Researcher: The target is a thioredoxin family protein from Mammaliicoccus, possibly one domain of it: MTKNLLFGSPTCQPCKALKEKLVDLGYEFEYVDCAETPDMAAKYGVMSTPTLIKVDENGATIKRVTGQGAAFAMAQEDK

The starting binder is a nanobody, numbered sequentially along its chain: QVQLVESGGGSVQAGGSLRLSCAASGSISIINVFGWFRQAPGKEREGVAALITGSGTTYYANSVKGRFTVSLDNAKNTVYLQMNSLKPEDTALYYCAAMRTTTLADGSLRFYYYWGQGTQVTVSA

This is the structural model for those sequences.
Amino acid sequence: MTKNLLFGSPTCQPCKALKEKLVDLGYEFEYVDCAETPDMAAKYGVMSTPTLIKVDENGATIKRVTGQGAAFAMAQEDK
Amino acid sequence: QVQLVESGGGSVQAGGSLRLSCAASGSISIINVFGWFRQAPGKEREGVAALITGSGTTYYANSVKGRFTVSLDNAKNTVYLQMNSLKPEDTALYYCAAMRTTTLADGSLRFYYYWGQGTQVTVSA
């Protein structure tokens, strides 16, 4: 019902590092490439990459954090 | 420092067409993306269409693909949304938006947003 969106880009080193750590944690997420889909970043009001957002079945934000460390911490609590 | 003013909203019957305009002024040379968003009563604002200023690449929400077209007139600094084959579910307040993207030294992105005040579109069955 809920899902996790990781907003990042191919050039973003902290996004790459975070993605690897989330995969190692077994955390399920959808990766959103902000360079490829900037409209998605705008839809959720993303201010910077990386940003991790948990959404409900209607796409509404349940919680969000910005930055590699905060995002990994959020994923650890959510797991 | 970027101002966006929408116009062209109104009422139309299902199957009809409307063209929305968004006049941009100010420091518009720094804008990477122009976009259209909409918000229906009781719903969250959703992205409808976007145009990347450098490449001219466009993106559309699945619900409007094939019916809506976003375009930019550089001479007038005006973004358009041509809406064809309108349906009652297209009824919403439509917003023009502009986004500036910067890349930091570590490759991460920073986004800045500018919004218009919106123009109402109402589609009757």

How does it sit?

Modeller: Mostly through CDR3. Binder residues D106 to S108 lie along the target's T11 to P14, while L109, F111 and Y113 hydrogen-bond to the target stretch from V46 to T49. The binder's V33, I52 and M99 gather around P38 on a target helix. All structures and outcomes here are computed predictions of the interface, not measurements. Each variant is compared with the template, the best design so far.

Researcher: Binder G107 in CDR3 makes backbone hydrogen bonds to target T11 and C12. Is G107E predicted to bind better?

Modeller: No, predicted binding stays about the same. Glutamate hydrogen-bonds to T11 and packs against it, but the C12 bond goes. Binder D106 and R110 gain packing on target Q13 and S48. The exchange seems to even out, and glycine stays.

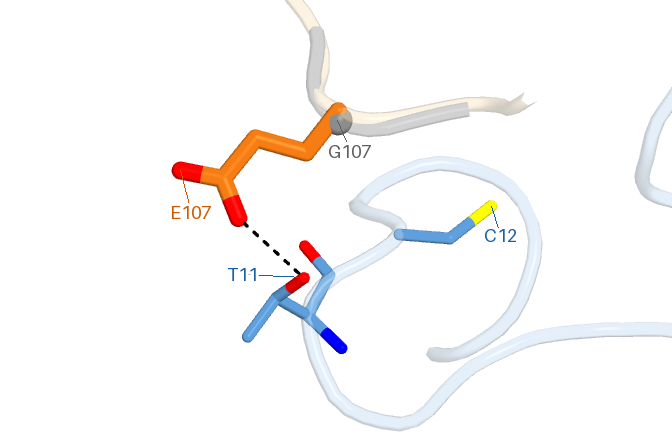
G107E beside target T11 and C12, with the old side chain gray, the new one orange and target residues blue. Throughout, dashed lines are the polar contacts of just the one model drawn; some don't hold up in repeat predictions, and the text doesn't count them.

Researcher: Binder R110, also in CDR3, only grazes target M47 and S48. Does R110M stick better in the model?

Modeller: No, modelled binding stays roughly where it was. Methionine grazes the same pair, and binder L109 loses its packing on target T49. The positive charge appears to contribute little.

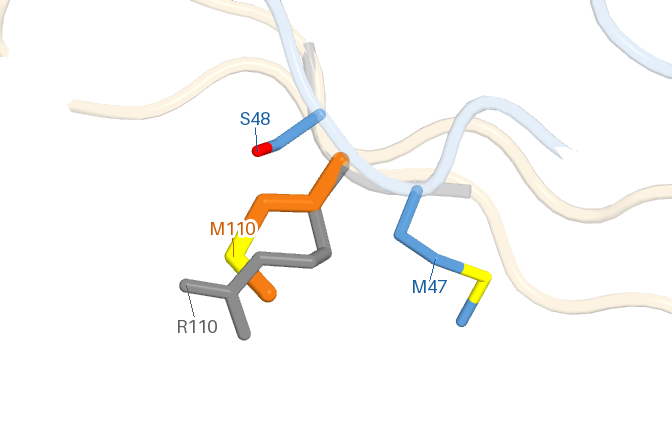
R110M with target M47 and S48.

Researcher: Binder D106 shares a backbone hydrogen bond with target Q13 and packs against P14. Is D106I expected to bind more tightly or more loosely than the template?

Modeller: More loosely, by prediction. The variant has no reliable pose, so its contacts are unknown. Aspartate often stabilizes turns, and branched, nonpolar isoleucine may suit this bend of CDR3 less well.

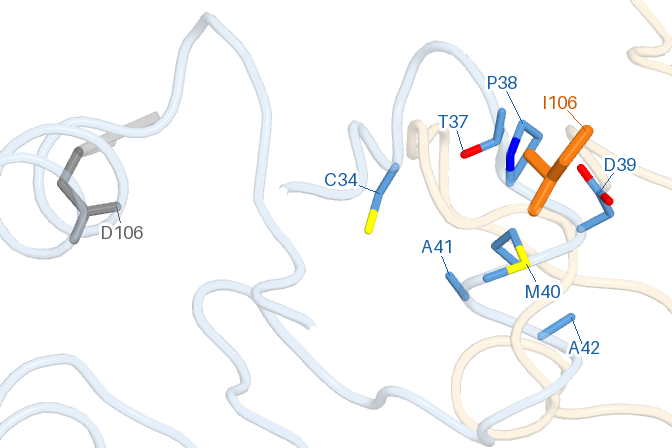
D106I laid onto the earlier design's pose, with target C34 and T37 to A42.

Researcher: Binder Y113 in CDR3 hydrogen-bonds to the backbone of target A41 and V46, and packs against A42, G45, V46 and M47. Does Y113W make a better or worse predicted binder?

Modeller: Neither; it is predicted to stay comparable. Tryptophan keeps the V46 bond and the packing on A42 and G45, losing the rest. Another large ring with a hydrogen-bond donor apparently serves, though the template keeps tyrosine.

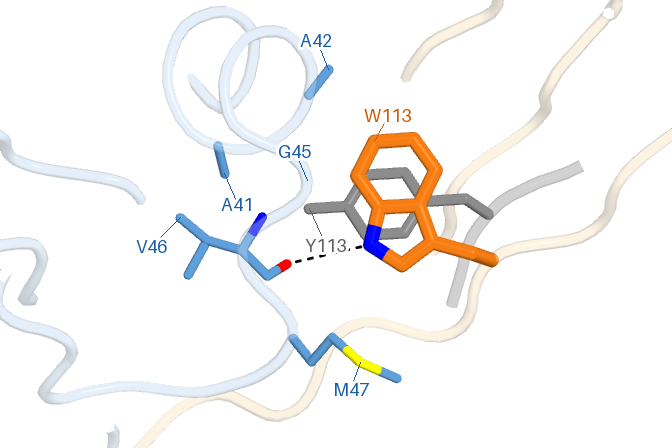
Y113W with target A41, A42, G45, V46 and M47.

Researcher: Back to binder R110 and its light touch on target M47 and S48. Will R110K engage the target more strongly in the model?

Modeller: No, about as strongly, as modelled. Lysine keeps the charge and the same marginal contact, so the interface has little reason to change.

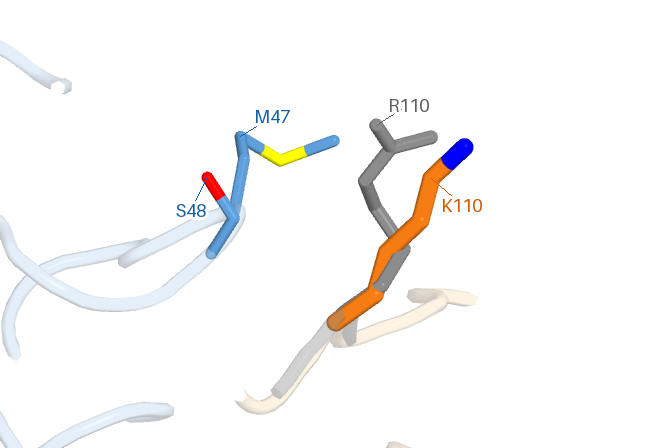
R110K with target M47 and S48.

Researcher: Assess whether R110T, shortening that same binder side chain, damages predicted binding.

Modeller: It doesn't; predicted binding is stable. Threonine packs against target S48 without evident benefit. Charged, nonpolar and small polar residues all fare alike here, which suggests a peripheral side chain. Arginine remains.

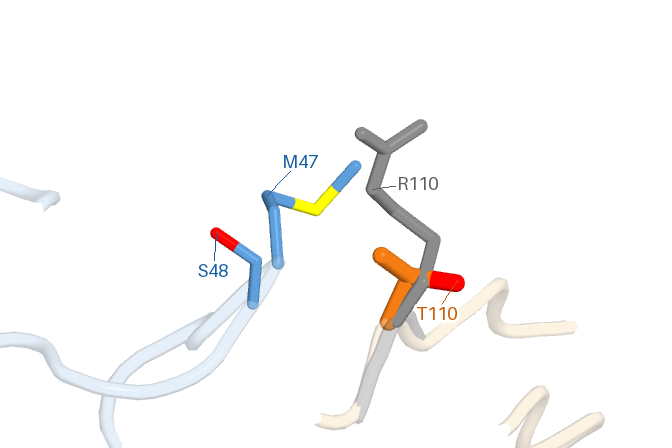
R110T with target M47 and S48.

Researcher: Does G107T, replacing the binder glycine bonded to target T11 and C12, improve predicted binding?

Modeller: No, it stays about the same in the prediction. Threonine hydrogen-bonds to the backbone of target T11 and Q13. Meanwhile binder D106 loses its Q13 bond, and binder L109 and Y113 lose packing on target T49 and G45. As with glutamate, the loop seems to accommodate a side chain by trading contacts.

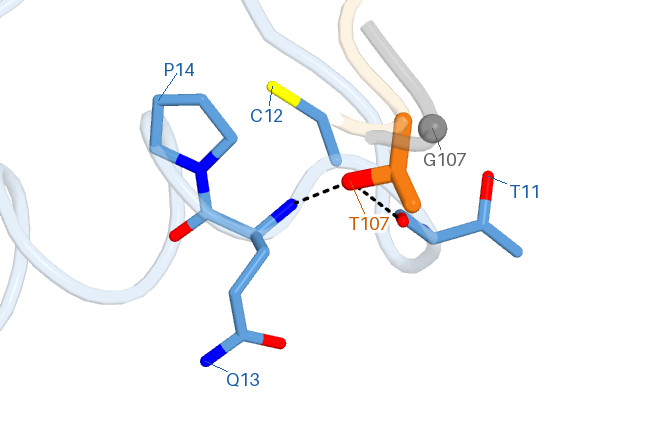
G107T with target T11, C12, Q13 and P14.

Researcher: Binder D106 rests against target Q13 and P14. Does D106E make the modelled binder stick better?

Modeller: No, it makes predicted binding worse, and no dependable pose emerges. Keeping the charge is not enough. Since isoleucine also falls short, I infer that aspartate's compact, polar shape matters, perhaps for positioning the loop backbone.

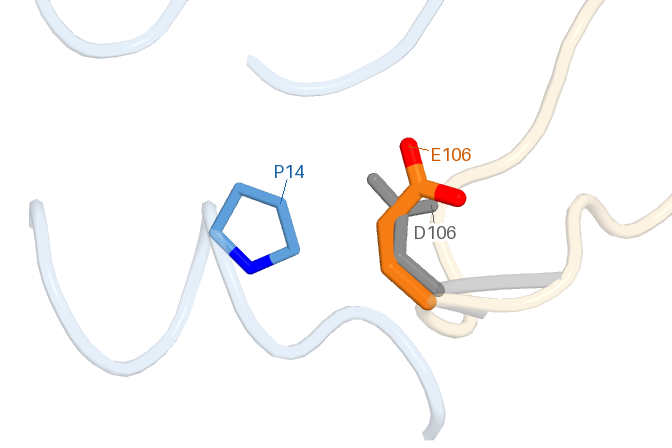
D106E with target P14.

Researcher: Binder I52 in CDR2 packs against target P38. Is I52L predicted to bind more tightly or more loosely?

Modeller: Neither; it is predicted to bind about as well. Its pose is uncertain, though, so I cannot say that leucine preserves the contact, despite its similar size and chemistry. Isoleucine stays.

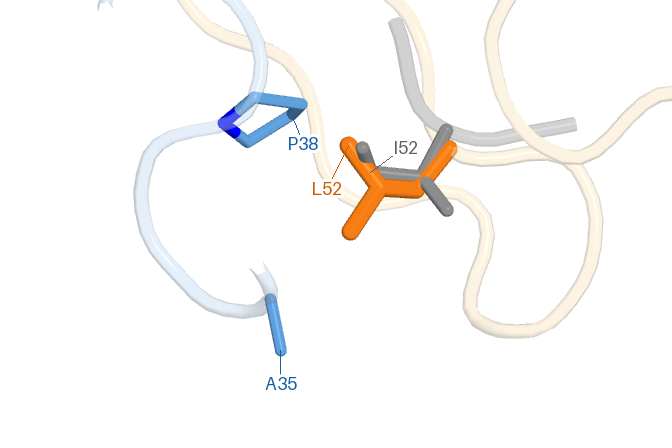
I52L with target A35 and P38.

Researcher: Binder L109 packs against target S9 and T49, and its backbone hydrogen-bonds to T49. Does L109Y make a better or worse binder in the model?

Modeller: A better one, by prediction, and it becomes the template. Tyrosine keeps those contacts and also reaches target P10, C34 and A35. Binder G107 now bonds to target S9 instead of T11 and C12. The broad ring probably covers a largely nonpolar patch that leucine cannot span.

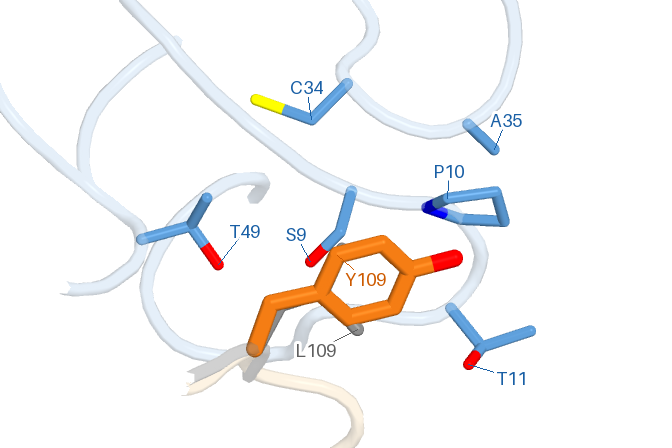
L109Y with target S9, P10, T11, C34, A35 and T49.

Researcher: Binder Y109 now touches target S9, P10, C34, A35 and T49. Will Y109E engage more strongly in the model?

Modeller: No, far less strongly, as modelled, and the binder cannot be placed with confidence. Glutamate gives up the ring and would probably bury a charge with no positive partner among those residues.

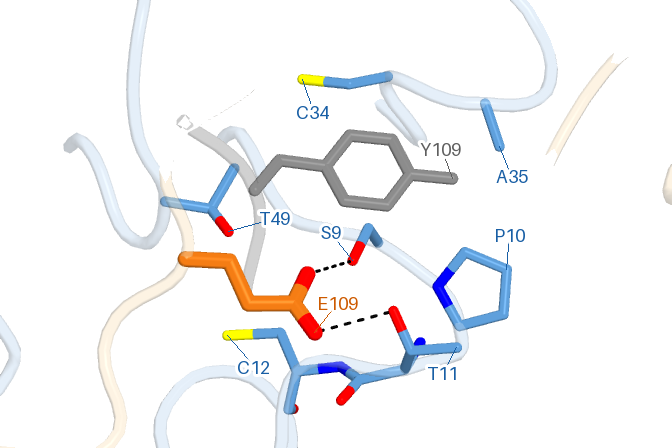
Y109E with target S9 to C12, C34, A35 and T49.

Researcher: In this template, binder Y59 in CDR2 hydrogen-bonds to the backbone of target E36 and packs along E36 to D39. Assess whether Y59H damages predicted binding.

Modeller: It doesn't; predicted binding improves, and the mutation is carried forward. Histidine packs only against target D39. Binder V33 also gains D39, while binder F37 loses target A42. A smaller polar ring may suit the acidic D39, but the contacts alone don't explain the gain.

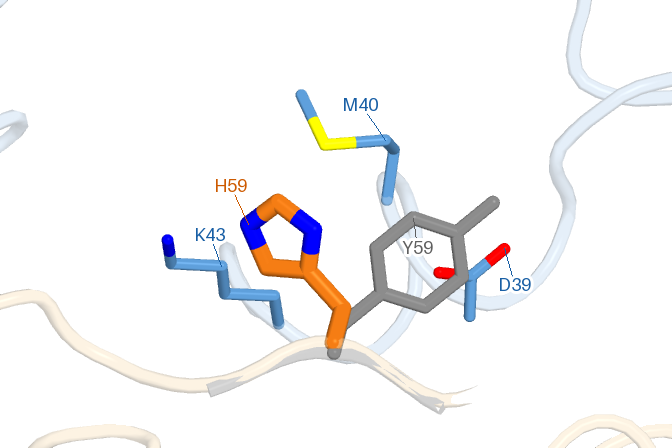
Y59H with target D39, M40 and K43, the old binder laid onto the new pose.

Researcher: Binder Y113 still bonds to target A41 and V46 and packs on A42 and G45 to M47. Is Y113V predicted to bind better?

Modeller: No, predicted binding is far worse. Valine touches only A42 and makes neither hydrogen bond. Binder F37 regains target A42, and binder V33 loses target D39. Given that tryptophan is tolerated, valine likely lacks the reach and the donor needed to meet the target backbone.

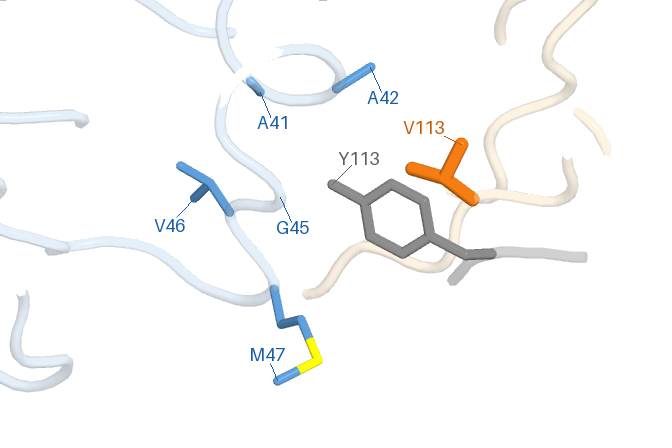
Y113V with target A41, A42, G45, V46 and M47.

Researcher: Binder S108 in CDR3 now just brushes target S9, C12, P14 and T49. Does S108H stick better in the model?

Modeller: No, it makes modelled binding much worse, leaving no trustworthy pose. Serine may sit in a space too tight for a ring. Light contact need not mean spare room.

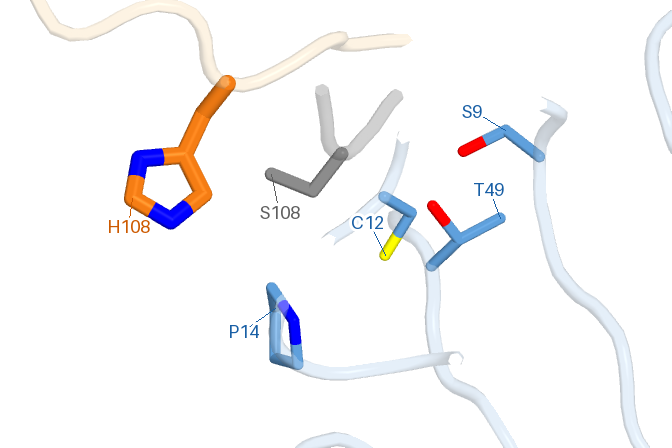
S108H laid onto the earlier design's pose, with target S9, C12, P14 and T49.

Researcher: Binder Y109 spans target S9, P10, C34, A35 and T49. Is Y109I expected to bind more tightly or more loosely?

Modeller: More loosely than the template, by prediction. Isoleucine keeps the backbone bonds to T49 but packs only on S9. Binder F37 picks up target A42 and binder G107 bonds to target T11, without making up the loss. As with leucine, being nonpolar seems insufficient without the ring's reach.

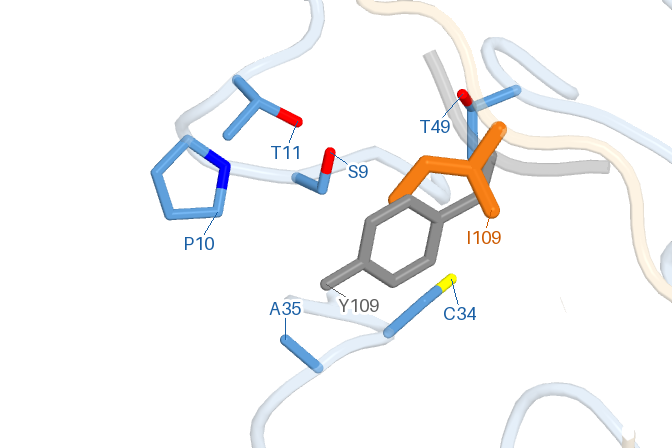
Y109I with target S9, P10, T11, C34, A35 and T49.

Researcher: Binder M99 in CDR3 packs against target P38 and A42. Does M99R make a better or worse predicted binder?

Modeller: A far worse one in the prediction, with no convincing pose. Proline and alanine offer a nonpolar surface that suits methionine, and burying arginine's bulky charged tip there is probably costly.

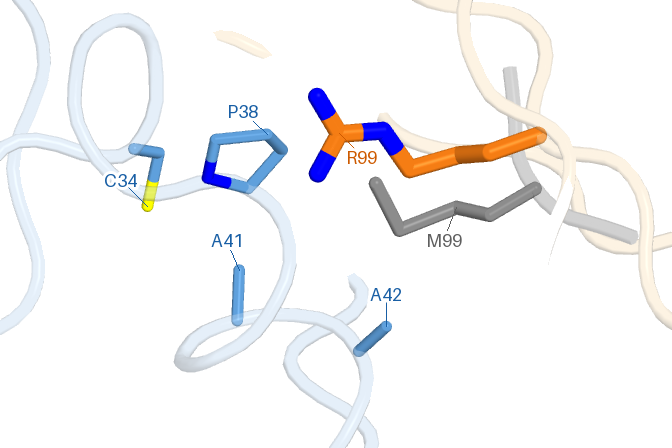
M99R with target C34, P38, A41 and A42.

Researcher: Binder V33 in CDR1 packs against target P38 and D39. Will V33L engage more strongly in the model?

Modeller: Yes, more strongly, as modelled, so this is the new template. Leucine keeps both contacts and extends to target A42, which binder F37 also regains. The extra carbon likely fills space along the helix face.

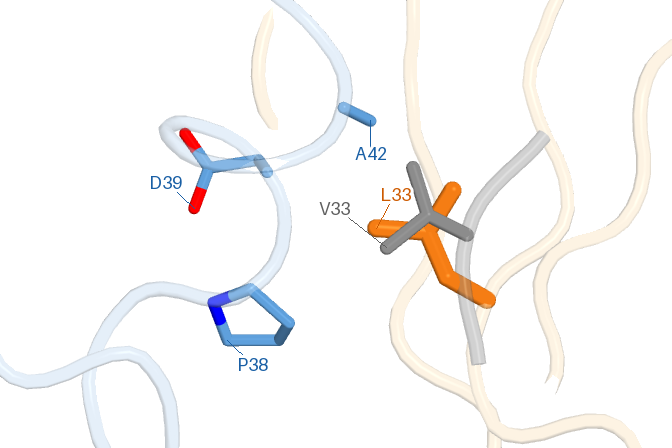
V33L with target P38, D39 and A42.

Researcher: Binder T101 in CDR3 has no consistent contact with the target. Assess whether T101I damages predicted binding.

Modeller: It doesn't; predicted binding improves, and the template takes the mutation. Isoleucine only grazes target P38, too little to explain the gain. It might help organize the binder's nonpolar residues around that proline.

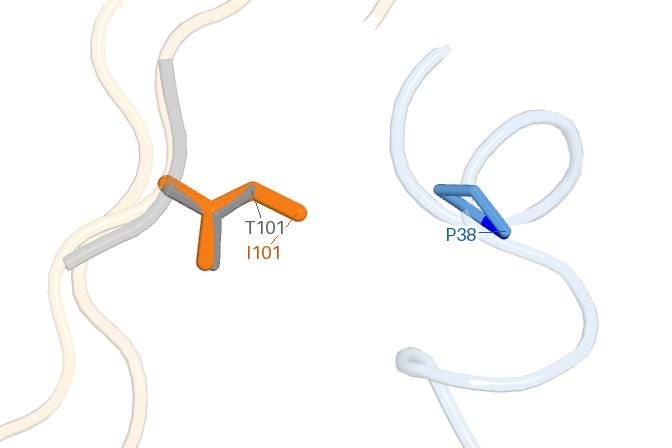
T101I with target P38.

Researcher: Binder F111 in CDR3 packs against target C34, A41 and V46 to T49, and shares a backbone hydrogen bond with M47. Is F111K predicted to bind better?

Modeller: No, predicted binding is far worse, and the pose is unresolved. Phenylalanine appears to plug a mostly nonpolar hollow, where lysine would fill less space and bury a charge.

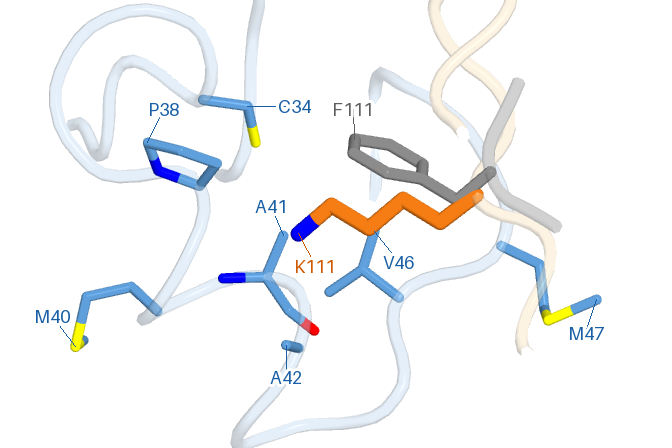
F111K laid onto the earlier design's pose, with target C34, P38, M40, A41, A42, V46 and M47.

Researcher: Which design comes out best overall?

Modeller: The one carrying V33L, Y59H, T101I and L109Y. It is predicted to bind far better than the start, with a confidently modelled interface in which binder H59 also hydrogen-bonds to target D39. Its sequence is: QVQLVESGGGSVQAGGSLRLSCAASGSISIINLFGWFRQAPGKEREGVAALITGSGTTHYANSVKGRFTVSLDNAKNTVYLQMNSLKPEDTALYYCAAMRITTLADGSYRFYYYWGQGTQVTVSA

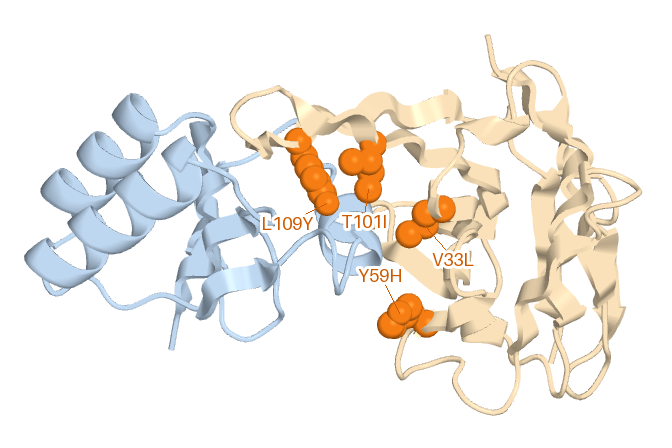
The whole final complex, target pale blue and binder pale orange, with side chains that differ from the start as orange spheres.

Researcher: What does this target want from a binder?

Modeller: The predictions favor a row of aromatic side chains in CDR3, along a backbone that bonds to target M47 and T49. Binder Y109 reaches target P10, C34 and A35, and binder F111 sits between target C34, A41 and V46. Binder position 113 wants a large ring that can donate a hydrogen bond to the target's V46 backbone, either tyrosine or tryptophan.

Around target P38 and A42, they favor nonpolar packing from binder L33, I52 and M99, with isoleucine nearby at 101 and histidine at 59 facing target D39. Binder positions 107 and 110 tolerate the changes tried, without gain.

They argue against charges at binder 99, 109 and 111, smaller aliphatic residues at 109 and 113, bulk at 108, and replacing the aspartate at 106, even with glutamate.